User: Here is a flagellar protein from a Lachnospiraceae bacterium: MNVKNCRKCGRIFNHIGGPVICPQCVAKAEEDFQKVKAFIAENPGTNIAATAEACEVEVGQIKQWLREERLTFASLEGSELTCENCGTPILSGRFCDECKKQVANGLADSIKGPEPAAPVKKPAVESGSKMRFLRNR

And the starting minibinder: SHHHHRYLPKEEAIKRIEKAIKKIVKKMMKKRGLGGSEEDLYYYDDSYWYLKRIGQRIIKKIYYQ

Backbone model:
């Protein structure tokens, strides 16, 4: 038993796993999602604020669905989302494609082992330097 | 080119990626001035799981093909 307070309504419920949101609030969110999706389809010029007002849904909830890529707006102005790394406007998600690539490359680099030291070529030129050093001493 | 590098063993690589993700999330929170409230915990959790999906794709690509 893992009893927690619902993030949305504050009621106590048995939390088995996943978000700390009770089943009733999950069902309400799904009803709201269908309403928002229908509104966007009927109003392609809409934005987050207008959609939230018309559907009586929290702006934060709409942003969460956009970040989850369950919703998209017809244009960047409607989404009002920006890449969390570079600030460029995006239609959905949390990073633009370029920053996703940068993050992925950084993560891939983190799992490389130490690069083996490349064998240093035996420098013939340094033999000459040693002779010069000896002459100076 | 990039396929010539030696990668850590898979289990160690998974741990290393999780550590790297946590560092990235902390840096993201720092940029936004977050870290002291309950709402910041949700930002951390959402950011961690978003990046973990990217990390899982990397593991699959390198260790499974």

Where do they meet?

Reply: The binder's opening loop runs along target residues Ile111 to Gly113. Its two helices cover a nonpolar stretch of target helix, including Ala104 and Leu107, and reach the target's Glu84, Arg94 and Phe95. All structures and binding outcomes here come from computation rather than measurement.

User: What happens with D46Q, S47E and Y50S?

Reply: Predicted affinity decreases. Glu47 forms a salt bridge with target Arg94, and Gln46 shifts to target Gln64. Ser50 hydrogen-bonds to Arg94 but loses the tyrosine's packing against it and Phe95, a plausible cost.

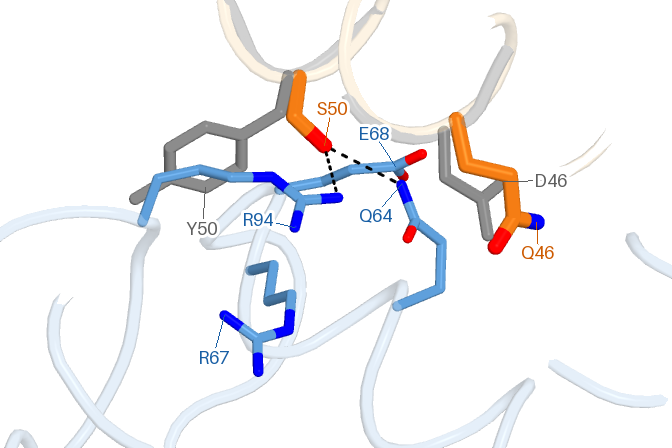
Y50S and D46Q near target Gln64 and Arg94, with old side chains gray, new ones orange and target residues blue. Here and below, any dashes link polar atoms that lie close in one sampled model; the discussion ignores those that don't recur across predictions.

User: And R6K, S47E and I58V?

Reply: Predicted affinity holds steady. Lys6 keeps the backbone hydrogen bond to target Gly113, and the smaller Val58 gives up target Leu107. Glu47 pairs with target Arg94 but sits near negative Glu84, perhaps offsetting the gain.

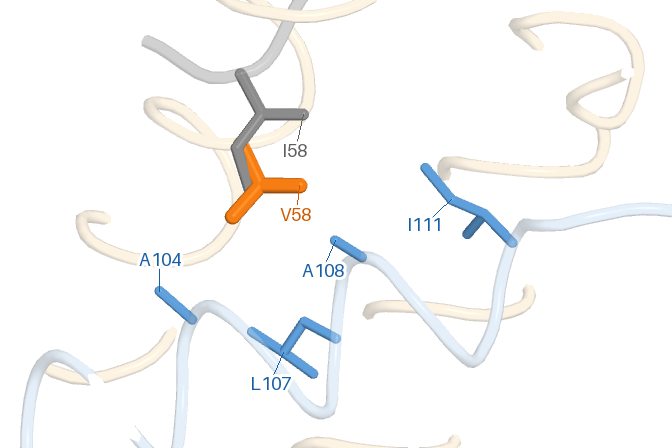
I58V beside target Ala104, Leu107 and Ala108.

User: What about R6K, I17M, A20K and I58V?

Reply: Binding is expected to stay about the same. Met17 and Lys20, on the first helix, both reach target Leu107, possibly compensating as Val58 withdraws from it.

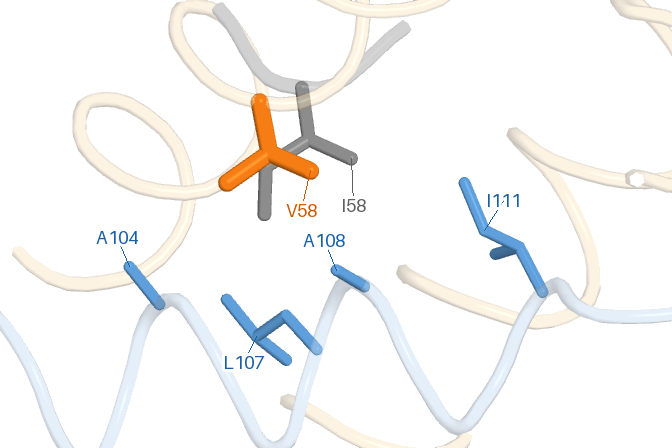
I58V facing target Ala104, Leu107 and Ala108.

User: H5Q, I17M and Y50K?

Reply: This variant is expected to be a weaker binder. Gln5 still touches target Lys112, and Met17 was tolerated before. Suspicion falls on Lys50, which loses target Phe95 and puts positive charge beside Arg94.

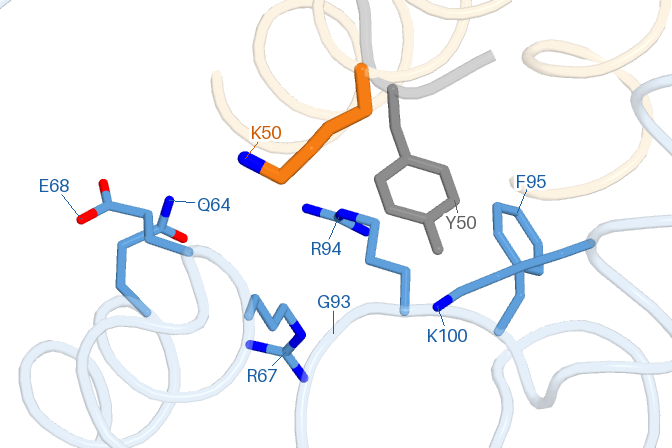
Y50K near target Arg94 and Phe95.

User: How about A20K, S47E, I58V and K61E?

Reply: Predicted affinity is essentially unchanged. The first three repeat their earlier contacts, and binder position 61 has no lasting partner with either charge.

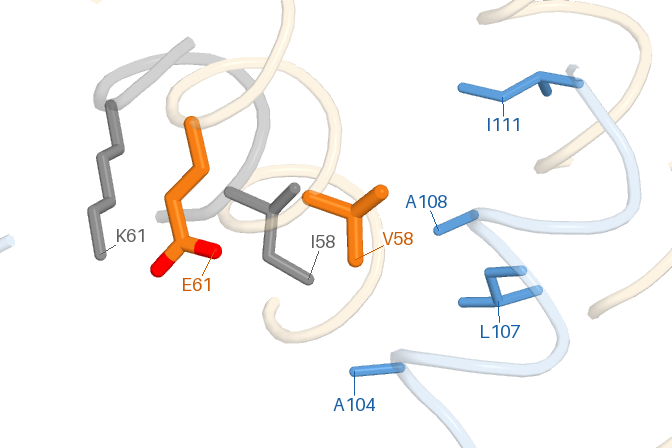
I58V and K61E, with target Ala104, Ala108 and Ile111.

User: Y7E, R16L, Y42E and S47E?

Reply: Predicted affinity decreases sharply, and no reliable binding arrangement emerges. The edits remove rings that lay against target Ile111, Lys112 and Arg7, plus the arginine that bonded to target Ser110's backbone. Their effects cannot be separated.

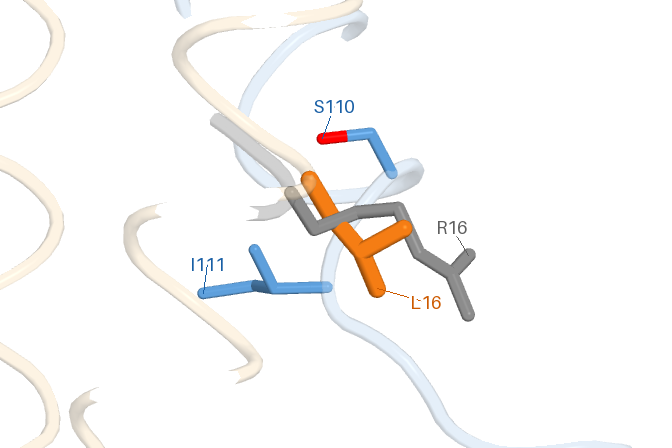
R16L beside target Ser110 and Ile111.

User: What do R6K, A20K, S47E and I54L do?

Reply: They lower predicted affinity. Leu54 adds contact with target Leu107, but Glu47 makes no salt bridge, and binder Tyr42 and Tyr43 lose target Arg7 and Glu84. The second helix may sit differently.

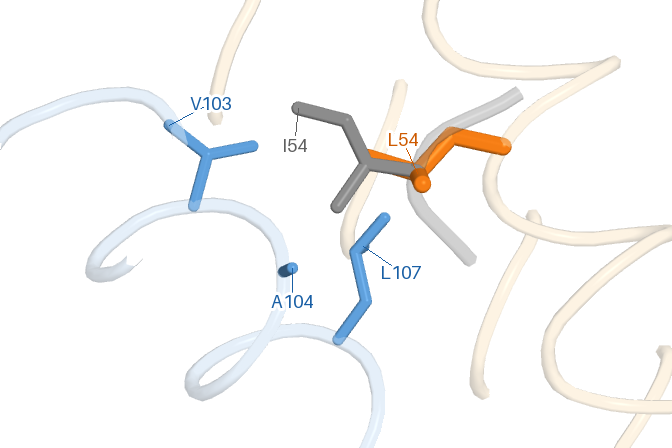
I54L near target Ala104 and Leu107.

User: L8Y, A13F, K31Q and Y50I?

Reply: A much weaker binder is expected, with its placement uncertain. Large rings replace Leu8 and Ala13, which both nestled against target Ile111, so crowding is plausible. The ring that covered target Arg94 and Phe95 also goes.

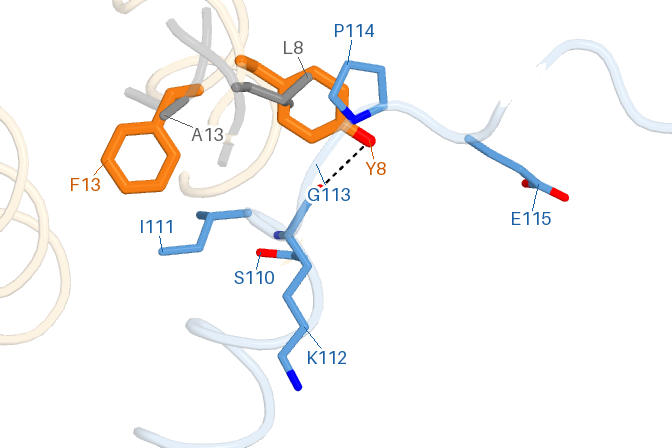
L8Y and A13F around target Ile111 and Gly113.

User: Y7E, K31P, Y43H and I59V?

Reply: Predicted affinity decreases steeply. Glu7 loses target Ile111 and Lys112, and the neighboring backbone hydrogen bonds vanish, suggesting the tyrosine steadies the binder's loop. His43 misses the bond to target Glu84, and Pro31 may disrupt the first helix.

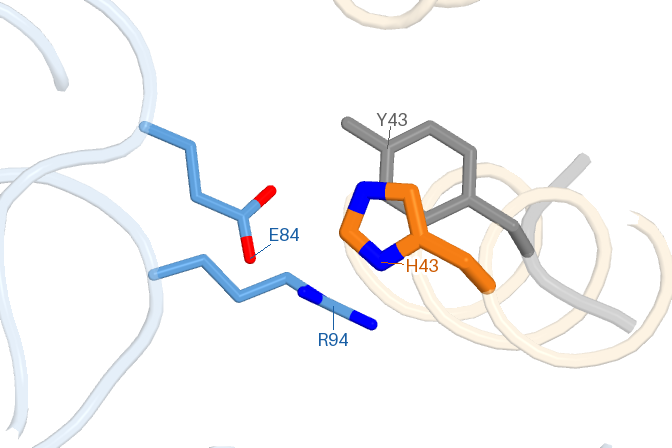
Y43H near target Glu84 and Arg94.

User: A13M, I17W, S47W and I58Y?

Reply: The variant is expected to bind far more weakly, and cannot be placed with confidence. All four side chains grow, three of them where the binder already meets the target's nonpolar helix, probably overfilling the interface.

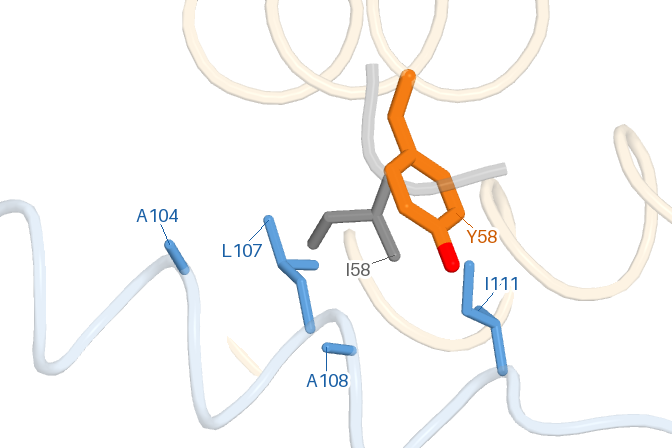
I58Y beside target Ala104, Leu107 and Ala108.

User: I14L, R32K, S47E and I58V?

Reply: Predicted affinity increases, making this the working design. Glu47 and Val58 appeared together before without benefit, which points toward the other two, yet Leu14 has no stable target contact and Lys32 only grazes target Glu84. The effect may be indirect: binder Arg53 gains a salt bridge with target Glu69, and binder Ile54 reaches Phe95.

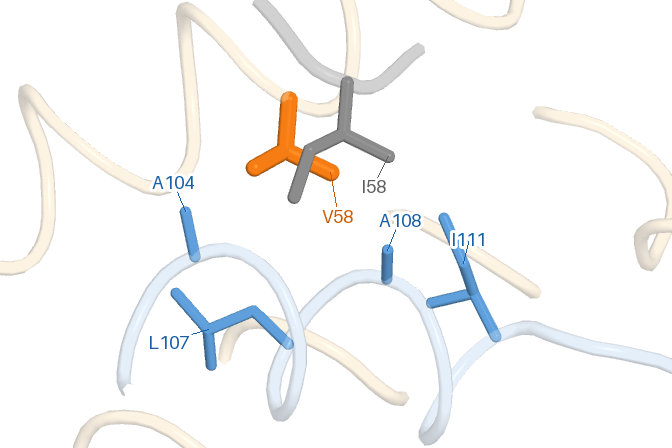
I58V against target Ala104 and Ala108.

User: From there, Y7L, L8A and A13R?

Reply: There is a large decrease in predicted affinity. Leu7 and Ala8 let go of the target, including the backbone bond to Ile111. Arg13 still touches Ile111, but the binder's loop seems to need its larger side chains.

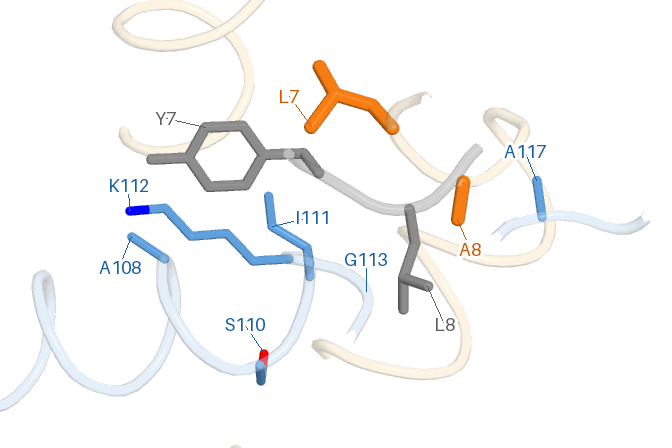
L8A and Y7L near target Ile111, Lys112 and Gly113.

User: R6E, R16K and E47V?

Reply: This is expected to be a stronger binder, and all three edits carry into the working design. Glu6 keeps the backbone bond to target Gly113, while Lys16 loses the one to Ser110. Val47 rests against target Arg94 without a salt bridge; removing repulsion from Glu84 may help, though no edit is isolated.

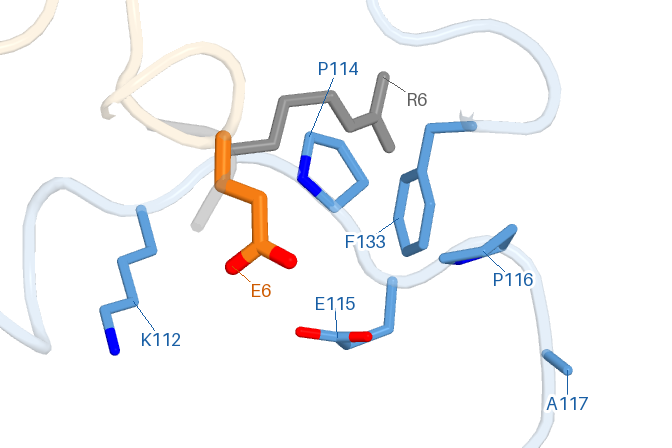
R6E near target Lys112 and Pro114.

User: I17N, V47T and R53Y?

Reply: Predicted affinity falls considerably. Polar Asn17 only brushes target Leu107 and Ile111, where isoleucine packed, and Tyr53 loses the links to target Glu68 and Glu69. Thr47's hydrogen bond to target Arg94 apparently cannot compensate.

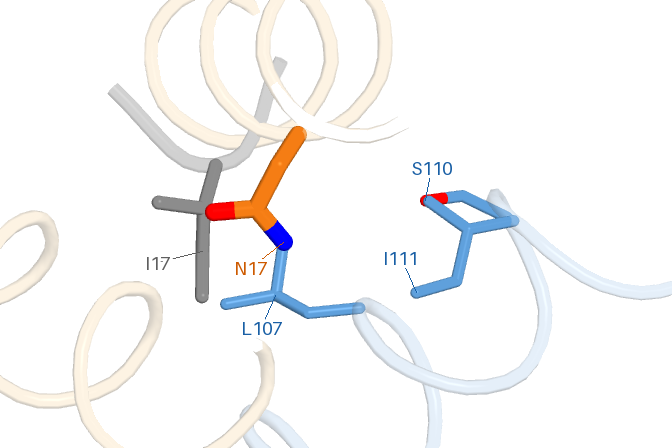
I17N facing target Leu107 and Ile111.

User: E6N, A13F, V47H and V58F?

Reply: Expect a far weaker binder, with no dependable modelled fit. Rings replace compact side chains facing target Ile111, Arg94, Ala104 and Ala108, again suggesting too little room.

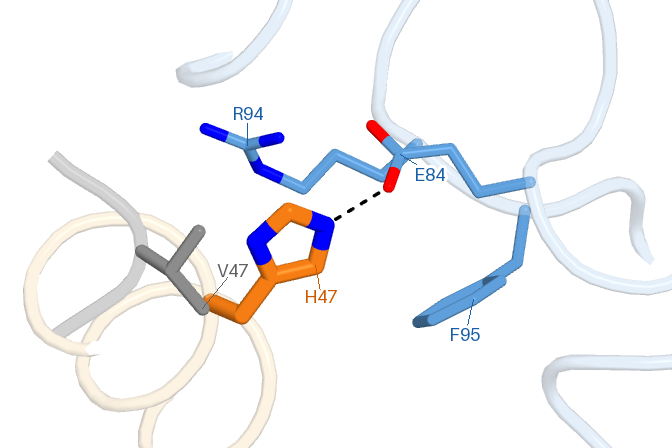
V47H near target Glu84, Arg94 and Phe95.

User: E6K, K16R, V47L and G55A?

Reply: Predicted affinity decreases greatly. Arg16 regains target Ser110, and Lys6 and Leu47 keep their predecessors' contacts, but binder Ile17 and Ile21 lose target Leu107. Ala55's added methyl might wedge the surfaces apart, though it scarcely contacts Leu107 itself.

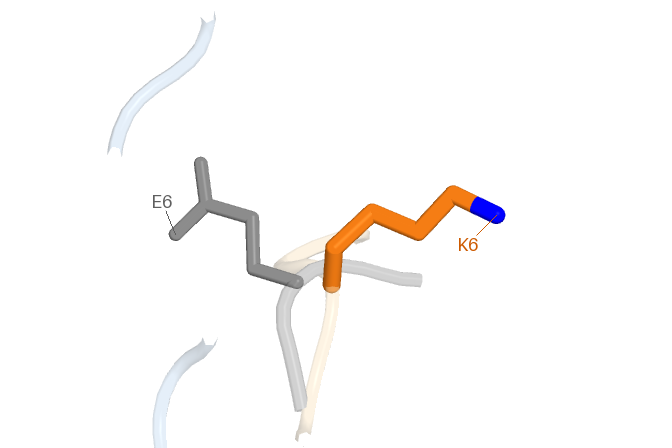
E6K, with no target residue close enough to draw.

User: E6D, L8I, K32Y and Y43R?

Reply: The result is expected to be a much weaker binder, although Tyr32 gains contact with target Glu84. Arg43 loses the hydrogen bond to Glu84 and approaches positive Arg94, likely a repulsion. Ile8 holds target Ile111 but no longer reaches Lys112 or Gly113.

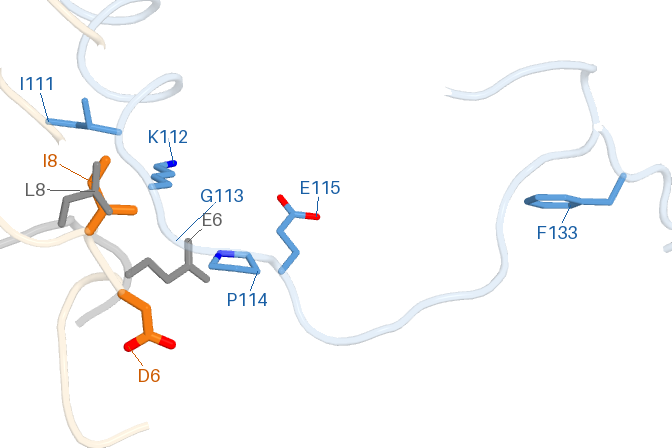
L8I and E6D along target Ile111, Lys112 and Gly113.

User: E6K, I21V and I54L?

Reply: Predicted affinity barely moves. Val21 retains target Leu107, while Leu54 loses Phe95 but keeps its other partners. Lys6 preserves the bond to target Gly113, suggesting that the backbone matters more there than charge.

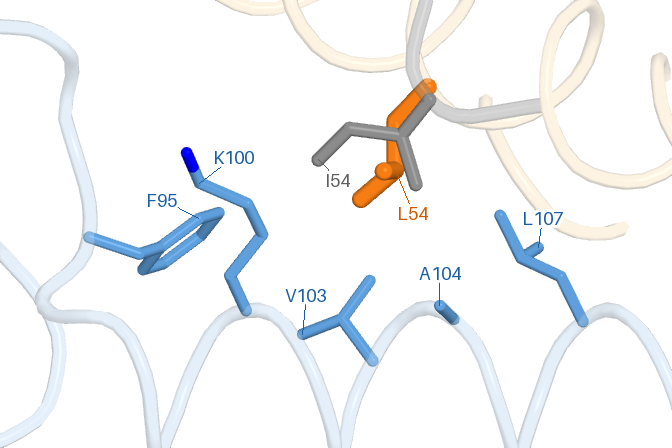
I54L among target Phe95, Val103 and Ala104.

User: Y7F, D46H and I54L?

Reply: Predicted affinity decreases. Phe7 keeps the tyrosine's contacts, and Leu54 was just tolerated. His46 trades a salt bridge with target Arg7 for a hydrogen bond to Gln64, and binder Arg53 loses its salt bridge with Glu69, so lost charge pairing is a reasonable explanation.

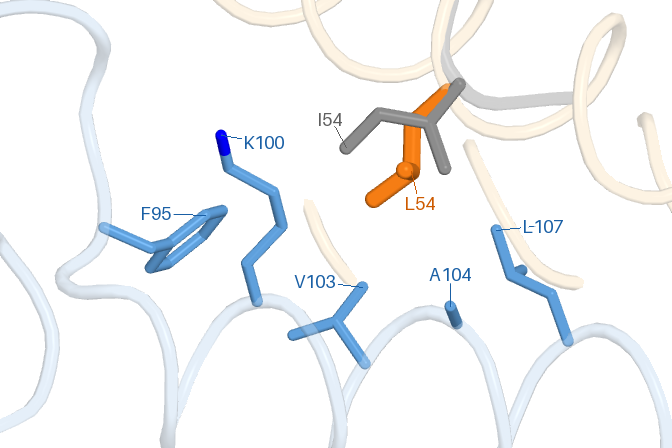
I54L near target Phe95, Lys100 and Ala104.

User: Which design is best overall?

Reply: The working design, carrying R6E, I14L, R16K, R32K, S47V and I58V, is expected to be a far stronger binder than the start, with a confidently modelled interface. Its sequence is: SHHHHEYLPKEEALKKIEKAIKKIVKKMMKKKGLGGSEEDLYYYDDVYWYLKRIGQRVIKKIYYQ

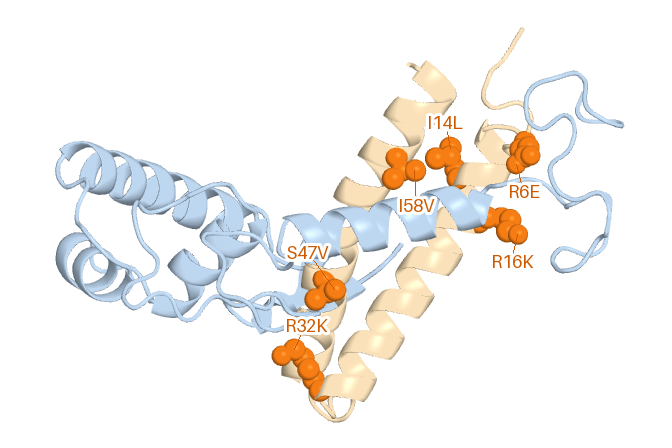
The final complex, with the target pale blue, the binder pale orange and changed side chains as orange spheres.

User: What does this target want from a binder?

Reply: The predictions favor a loop that bonds backbone to backbone with target Ile111 and Gly113, supported by an aromatic residue at binder position 7 and leucine at 8. Against the target's nonpolar helix, they favor a small Ala13 and aliphatic side chains at binder positions 17, 21, 54 and 58. Binder Tyr50, Leu51 and Met28 cover target Phe95, with compact Val47 against Arg94.

Around that core, the favored polar pairs are binder Tyr43 with target Glu84, binder Asp46 with target Arg7, and binder Arg53 and Arg57 with target Glu69.

Since edits came in groups, individual lessons remain inferences. The predictions discourage bulk at binder positions 13 and 58, a polar residue at 17, positive charge at 43 or 50, and loss of the rings at 7 and 50. Keeping Gly55 also looks prudent.